Substitutions in a minibinder against excinuclease ABC subunit B

Target, excinuclease ABC subunit B from Rhodobacterales: MIRPLALALLCAAPAVAEPWDCAFTVECEAGAGCEPIAVSLRVIAADHAGDLFLSSSIGDSPVLRLTPPGTLPATYAGSGRDGIAELLTIEADRTALLTLHIFDGAAAAATHFGTCEGLQ

Starting minibinder, 66 residues: GRREESKDFFEFLREEVEEAERSGRDREEADAEIQREVRRKFPGSPPVVLDFLLRRYRREARRRRR

Predicted starting complex, target first:
């Protein structure tokens, strides 16, 4: 009989890839300080194309993975629409940083701190 | 008629938030309407950025009213 505990439980750590469920609890704006927040989003993949999105209750926006698939830290970059950039990093311990760079007449930046969990 | 508002996403958003604050509209209703208008006029706007800007611009508008 195969030793069930050793072999079957050494299957990969599947939670190192999408989908992710992320919750951010602190927002720090450059030059202004930090505030408590409650922001949720997910990193999801489209079924057939492998396209990735940041998904929230109000919509999805496309992202590109900047790091090798199946590795941590994982980094995702949003589309660079006119003066807006998103950068999400998920660390090996599942802490997460979501930074926004915004140019609305002057450069602004805000970083969101939280955690992500693998959804399967 | 209204011309294409392709010029400045940030100006549009700031103006909508100031008008909502001036009119005393319910925050949740105003935000939902503003988000619908933004998604229509500026398709592909990142939702997380929109949420951040709504909070930022609301704080600005409230400071001006005081």

All structures and binding effects here are computed, and would need experiments to confirm them.

1. In silico, R3D should not alter affinity for the target, so the starting design remains the parent, the best design so far and the one on which each mutant is built. Binder R3 lies in a loop and has no lasting contact with the target. D3 comes close to target D82, pairing two negative charges. Such a pair should repel, but a flexible, solvent-exposed loop may soften the penalty.

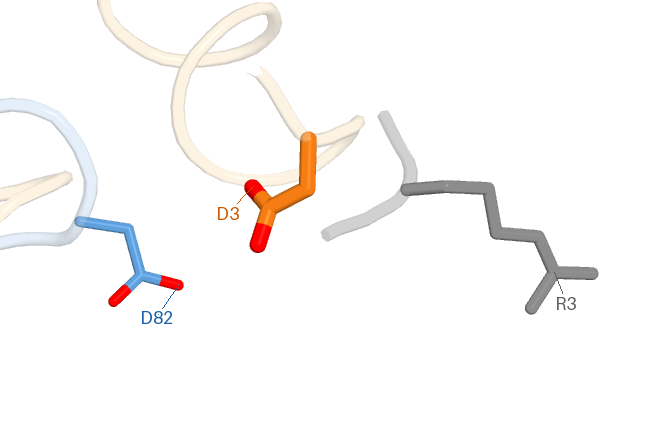
R3D near target D82, with the old binder laid onto the new pose, the old side chain in gray, the new one in orange and the target residue in blue. The close-ups each come from a single predicted structure, whose polar contacts are dashed; only those that persist from model to model count as bonds in the text.

2. With Y57R, the predicted interface is likely as good as the parent's, and the parent stays. Binder Y57, in helix 3, hydrogen bonds to target D104, whereas R57 finds no regular partner. Elsewhere, binder R59 gains contacts with target E27 and E35, and binder R56 settles against target E29, while binder V48 leaves target L98. The gains may offset the losses.

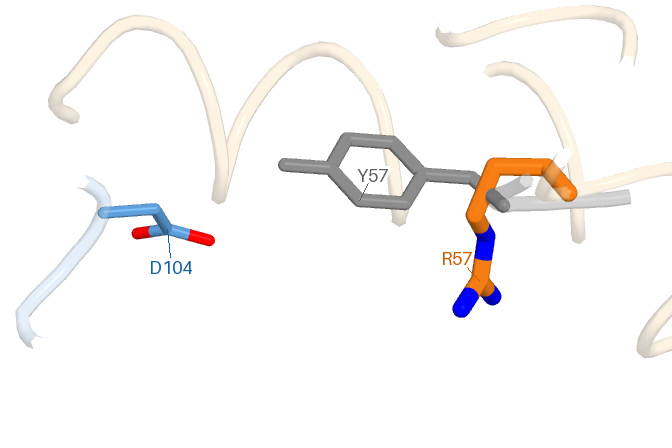
Y57R, shown with target D104.

3. There is reason to expect that R59Y makes binding neither stronger nor weaker, and it is not kept. Binder R59, in helix 3, forms a salt bridge with target E29, and the uncharged tyrosine puts no stable contact in its place. Exposed salt bridges often contribute little because water competes for both charges, which could be the case here.

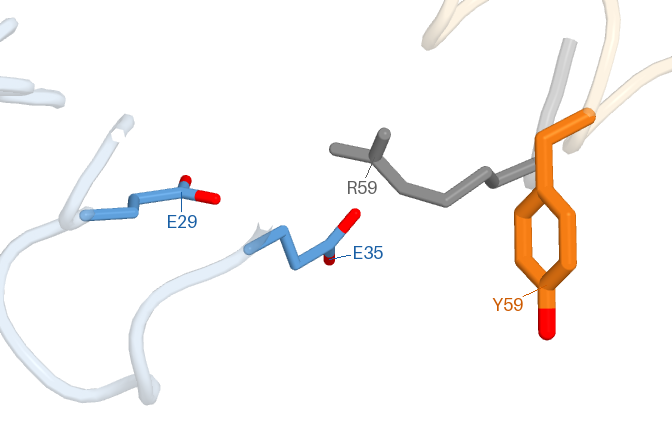
R59Y, shown with target E29 and E35.

4. Relative to the parent, G44D leaves the predicted interaction about as strong, so glycine stays. Binder G44, in the loop before helix 3, only grazes target R81. An aspartate might in principle pair with that arginine, but D44 holds no contact with the target. An opposite charge in the neighbourhood does not guarantee a salt bridge.

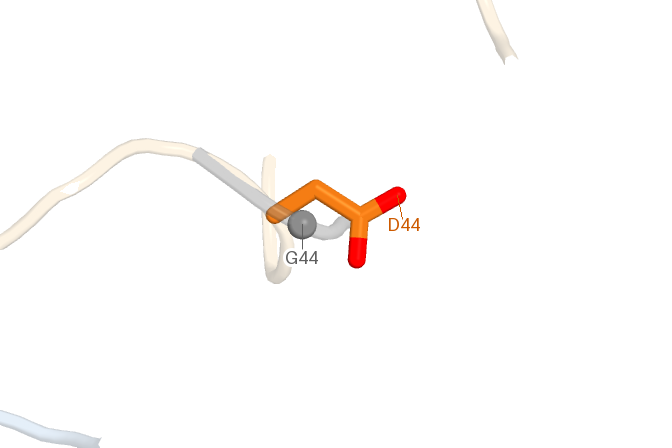
G44D, with no target residue close enough to be drawn.

5. For F10N, the computed call is no difference, and the parent is retained. Binder F10, in helix 1, rests against target I84, I102, F103 and D104. Asparagine is smaller and polar, a poor chemical match for this largely hydrophobic patch. However, the mutant cannot be placed reliably on the target, so contacts do not explain the tie, and it is weak evidence that F10 is dispensable.

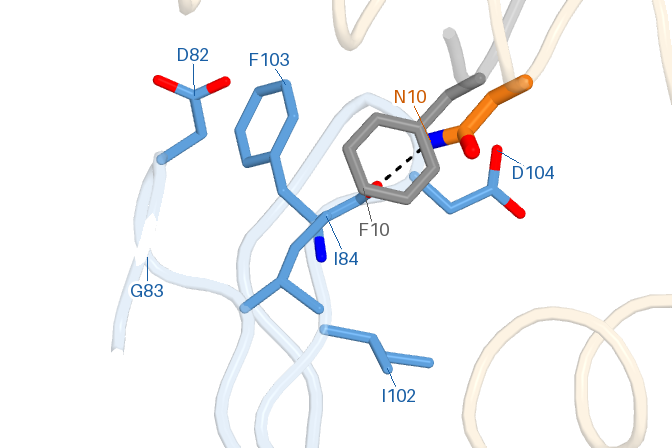
F10N, shown with target residues including I84, I102, F103 and D104.

6. The P47L+R56D mutant may well bind less tightly than the parent, according to the prediction, and is discarded. Both positions are in binder helix 3: P47 lies against target I58, G59 and D60, and R56 forms a salt bridge with target E29. An aspartate facing that glutamate could turn attraction into repulsion. Still, the mutant's pose is uncertain, and this pair alone cannot tell us which substitution is responsible.

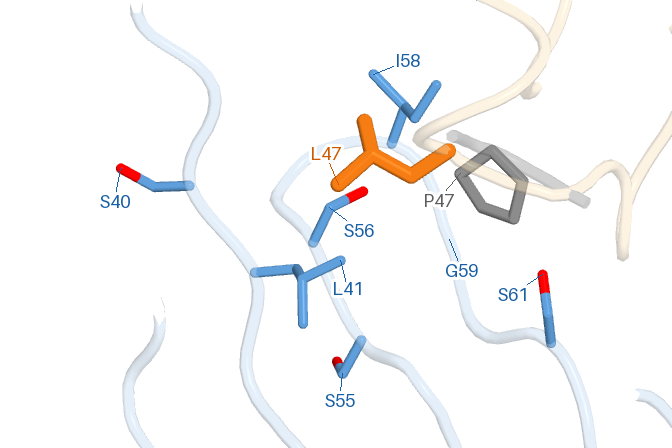
P47L, shown with target residues including L41, S56, I58 and G59.

7. In silico, S45T should raise affinity for the target, and this mutant becomes the parent. Binder S45, in the loop before helix 3, only brushes target R81, whereas T45 hydrogen bonds to it. Threonine keeps the hydroxyl and adds a methyl branch, which may hold the loop in a more suitable shape. Further away, binder S6 gains packing and a hydrogen bond to the backbone of target D82, and binder R39 bonds to the backbone of target S57.

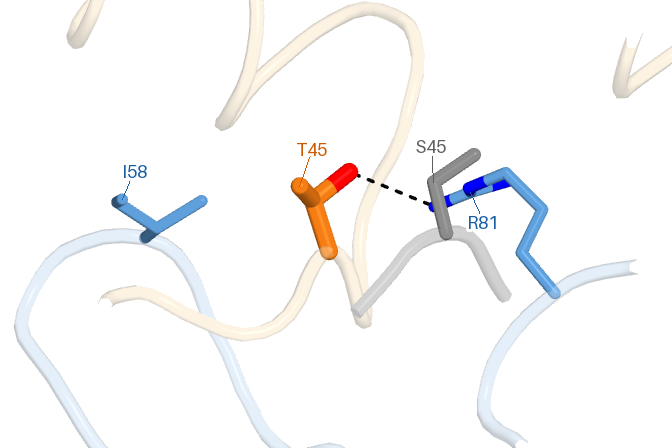
S45T, shown with target I58 and R81.

8. With S6G, the modelled interface is likely on a par with that of the T45 parent, which stays. Binder S6, a loop residue, touches target D82 and hydrogen bonds to its backbone. Glycine gives up both interactions, and contacts also disappear between binder D51 and target V39, and between binder F52 and target A108. The tie suggests that these contribute little.

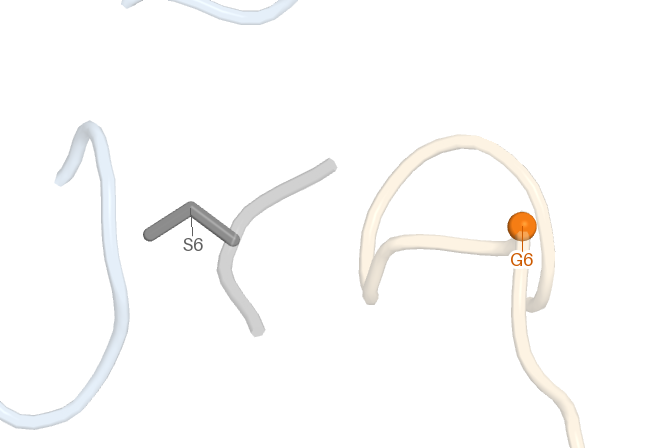
S6G, with the old binder laid onto the new pose and no target residue near enough to be drawn.

9. S6H is expected to make binding neither stronger nor weaker, and it is not carried forward. Histidine can donate and accept hydrogen bonds, yet binder H6 neither preserves the serine's hold on target D82 nor finds another partner. A larger side chain thus fares like none at all, again suggesting that the D82 contact is optional.

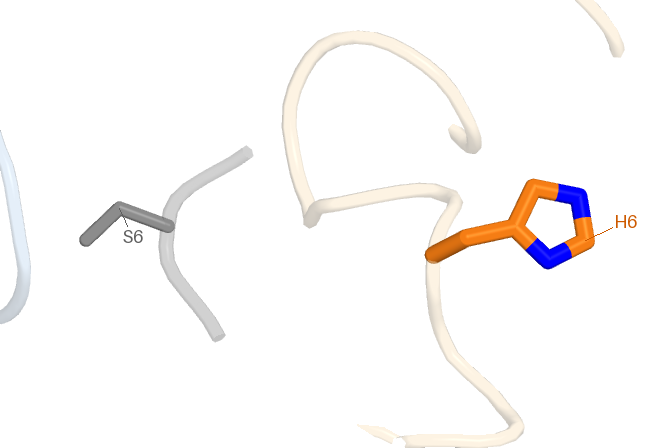
S6H, with the old binder laid onto the new pose and no target residue near enough to be drawn.

10. Relative to the parent, R39T makes no clear change to the computed interaction, so arginine stays. Binder R39, in helix 2, hydrogen bonds to the backbone of target S57 and leans on target I58. The shorter threonine scarcely reaches either. Meanwhile binder G44 gains a backbone-to-backbone hydrogen bond with target I58, which may compensate by holding the same target loop another way.

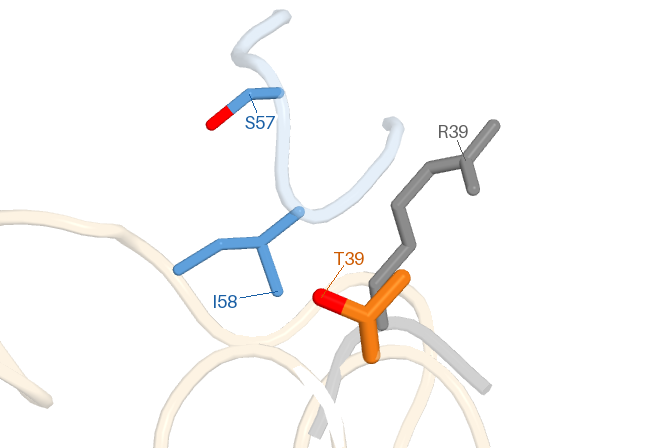
R39T, shown with target S57 and I58.

11. For S6Y, the predicted call is no difference, and the parent is unchanged. Binder Y6 still lies against target D82, but lacks the serine's hydrogen bond to that residue's backbone. An aromatic ring probably gains little from resting on a charged loop residue. Glycine, histidine and tyrosine all appear to be tolerated here.

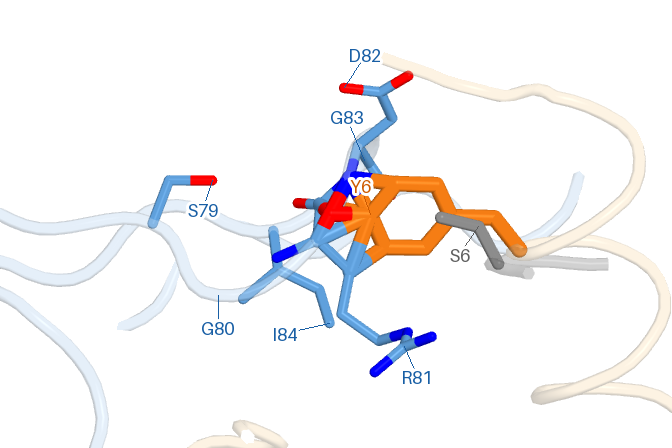
S6Y, shown with the target stretch from S79 to I84.

12. Taken alone, P46A may well bind as tightly as the parent in the model, and it is not adopted. Binder P46, just before helix 3, sits against target E86, while alanine only skims target S61 and E86. Binder V49 picks up a contact with E86, perhaps making up the difference. The rigid proline ring does not seem essential in this parent.

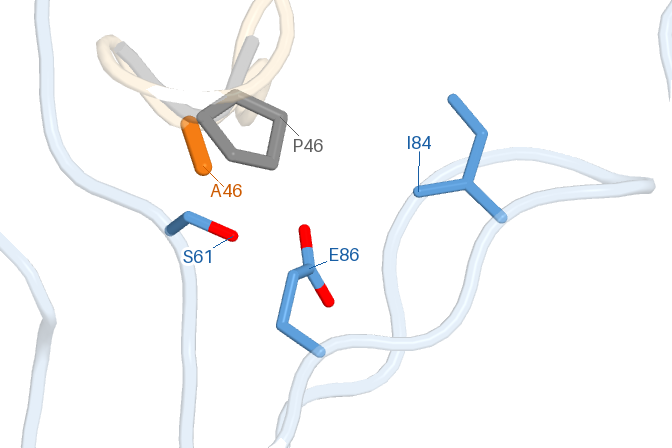
P46A, shown with target S61, I84 and E86.

13. In silico, V48N+Y57K should not alter affinity, and neither substitution is kept. In binder helix 3, V48 nestles against target L98, L100 and H112, whereas N48 hydrogen bonds to target E86. Binder K57 replaces the tyrosine's hydrogen bond to target D104 with a salt bridge. Binder P46 and P47 gain packing, while binder S6 loses target D82 and binder F10 loses target I84. The exchanges may balance, but their separate effects are unknown.

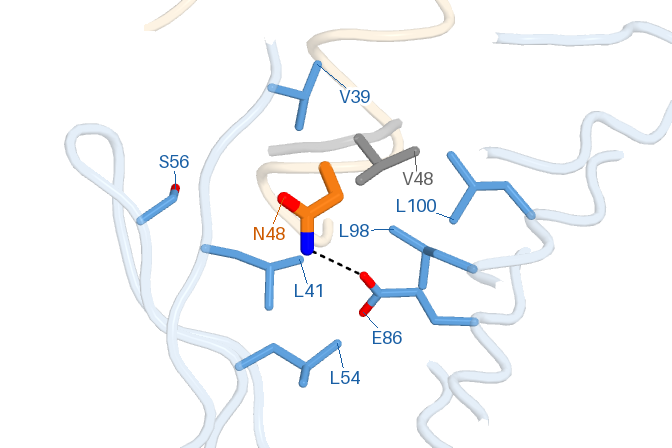
V48N, shown with target residues including E86, L98 and L100.

14. With S6G+E15R, the predicted interface is likely equal to the parent's, and the parent stays. Binder G6 again loses the hydrogen bond to target D82, keeping only a faint touch on it and on target R81. The backbone of binder P43 also loses its bond to R81. Binder position 15, in helix 1, has no lasting target contact with either side chain, which probably explains why reversing its charge has no evident effect.

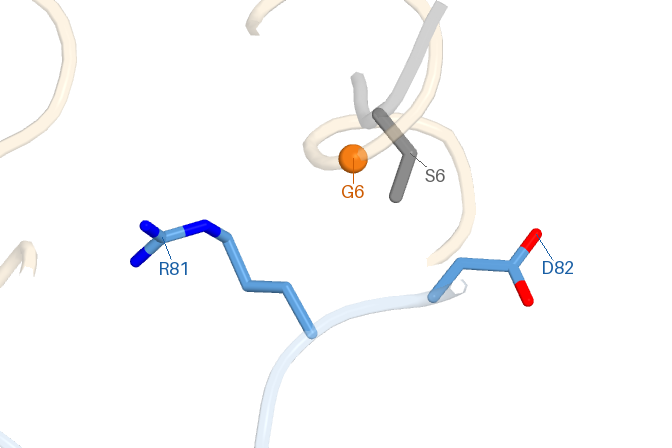
S6G, shown with target R81 and D82.

15. There is reason to expect that R3Y leaves binding about as strong, and it is set aside. Binder R3 hardly reaches target D82, whereas Y3 lies against target F103, a reasonable aromatic pairing. However, binder S6 no longer packs against D82, and binder P43 loses its backbone bond to target R81. An added contact need not be a net gain.

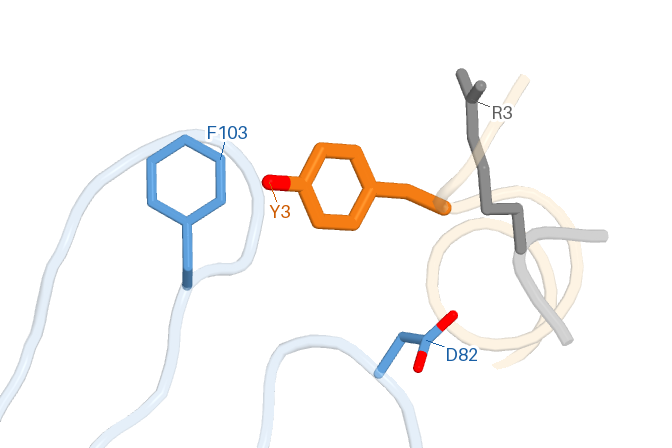
R3Y, shown with target D82 and F103.

16. Relative to the parent, S6W+F52V makes the predicted interaction weaker, and it is rejected. Binder S6 contacts only target D82, but binder F52, in helix 3, spreads across target E27, E29, L100, I102, A108 and A110. Valine is too small to cover that stretch of strands. Since position 6 tolerates other residues, losing the F52 ring is the likelier cause, although tryptophan is not tested alone and the mutant has no dependable pose.

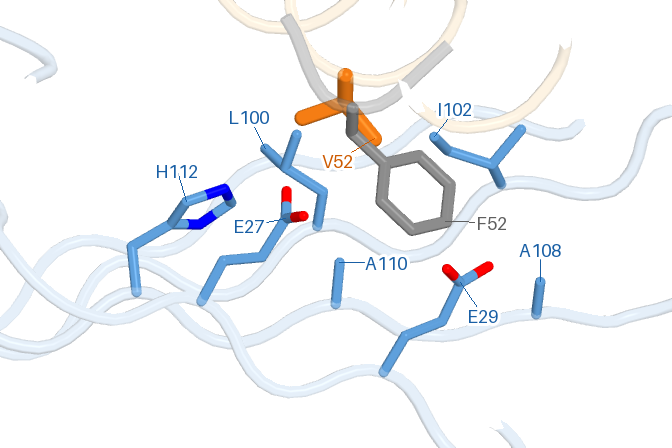
F52V, shown with target residues including E27, E29, L100, I102 and A110.

17. For V49Y, the computed call is worse, so the parent stands. Binder V49, in helix 3, fits against target I84, L100 and I102, a hydrophobic cluster on the strands. Tyrosine brings much more bulk and a hydroxyl that needs a partner. The mutant's placement is too uncertain to read contacts from, but crowding of a close-packed site is a plausible explanation.

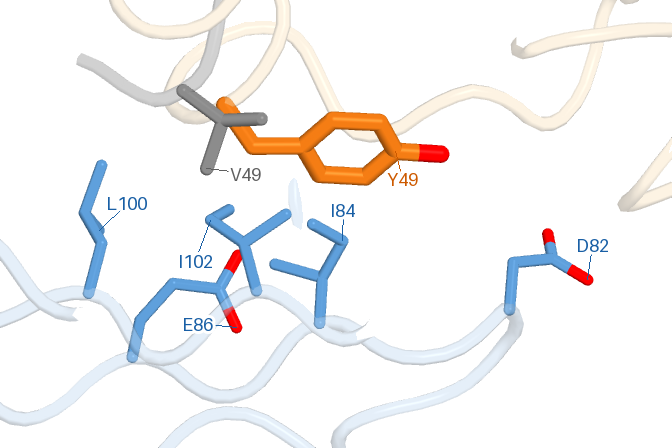
V49Y, shown with target D82, I84, E86, L100 and I102.

18. Taken alone, P47L may well bind more tightly than the parent, according to the prediction, and joins T45 in the new parent. Binder P47, at the start of helix 3, touches target L41 and S56 before the change. L47 rests on target I58, a good hydrophobic match for its longer side chain. Binder F10 gains target G83 and binder P46 gains target S61, while binder P43 loses its bond to target R81. The result points to R56D as the liability in mutant 6, though that mutant also lacks T45.

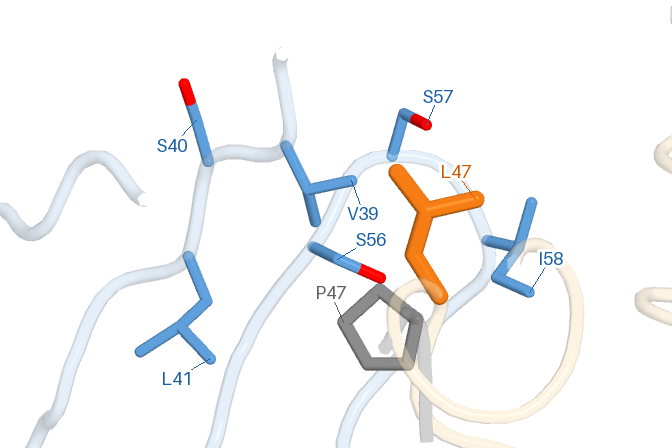
P47L, shown with target V39, S40, L41, S56, S57 and I58.

19. In silico, V49A+F52Y should raise affinity for the target, and both substitutions are kept. In binder helix 3, A49 retains the valine's contacts with target I84 and L100 but releases target E86. Binder Y52 preserves most of the phenylalanine's packing and adds a hydrogen bond to target E29, suiting a site where hydrophobic and acidic residues meet. Binder F42 and T45 now pack against target R81, and binder P46 against target I84, while binder V48 leaves target V39 and binder R56 loses its salt bridge to E29. The smaller alanine may help the tyrosine settle, but neither substitution can be credited separately.

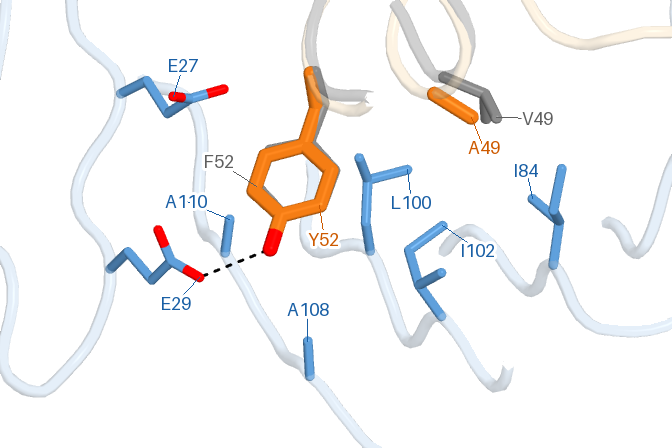
V49A+F52Y, shown with target E27, E29, I84, L100, I102, A108 and A110.

The best design overall carries S45T+P47L+V49A+F52Y. It is predicted to be far better than the starting design, and its interface is modelled with confidence.

Final sequence: GRREESKDFFEFLREEVEEAERSGRDREEADAEIQREVRRKFPGTPLVALDYLLRRYRREARRRRR

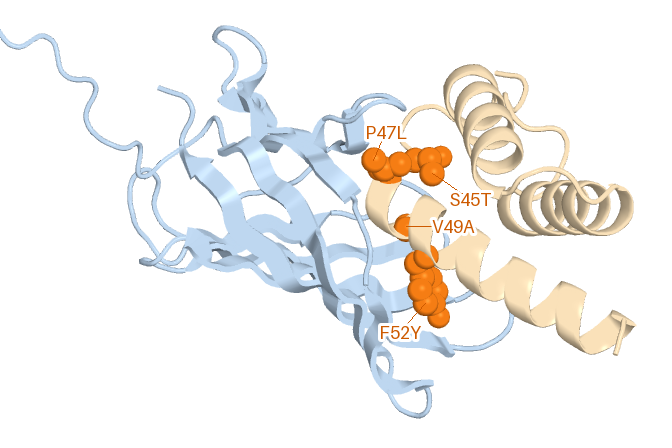
The whole final complex, with the target in pale blue, the binder in pale orange and the side chains that differ from the start as orange spheres.

The predictions favor a binder whose helix 3 lays a closely fitting hydrophobic face across the target's strands. Binder V48 meets target L98, L100 and H112, and a small side chain at binder position 49 meets target I84 and L100. Binder position 52 appears to need an aromatic ring over target L100, I102 and A110. The best combination tried pairs A49 with Y52, whose hydroxyl can reach target E29. From helix 1, binder F10 covers the adjoining surface at target I84 and I102, although its importance is unresolved.

Beside this core, the predictions favor threonine at binder position 45, against target R81 and I58, and leucine at binder position 47, against target V39, S56 and I58. Each is supported by a single substitution. Around the edge, binder R55 and R59 face the acidic group of target E27, E29 and E35, while binder R14, R56 and Y57 engage target D104. Positive or hydrogen-bonding side chains suit this rim, though individual contacts at positions 57 and 59 seem replaceable.

The predictions argue against a bulky residue such as tyrosine at binder position 49. Less certainly, because the evidence comes from double mutants, they also argue against removing the ring at position 52 or placing an acid at position 56. The substitutions tried at binder positions 3, 6, 15, 39, 44 and 46 bring no predicted gain; the computed improvements come from fitting positions 45, 47, 49 and 52 to the target's hydrophobic patch and its polar border.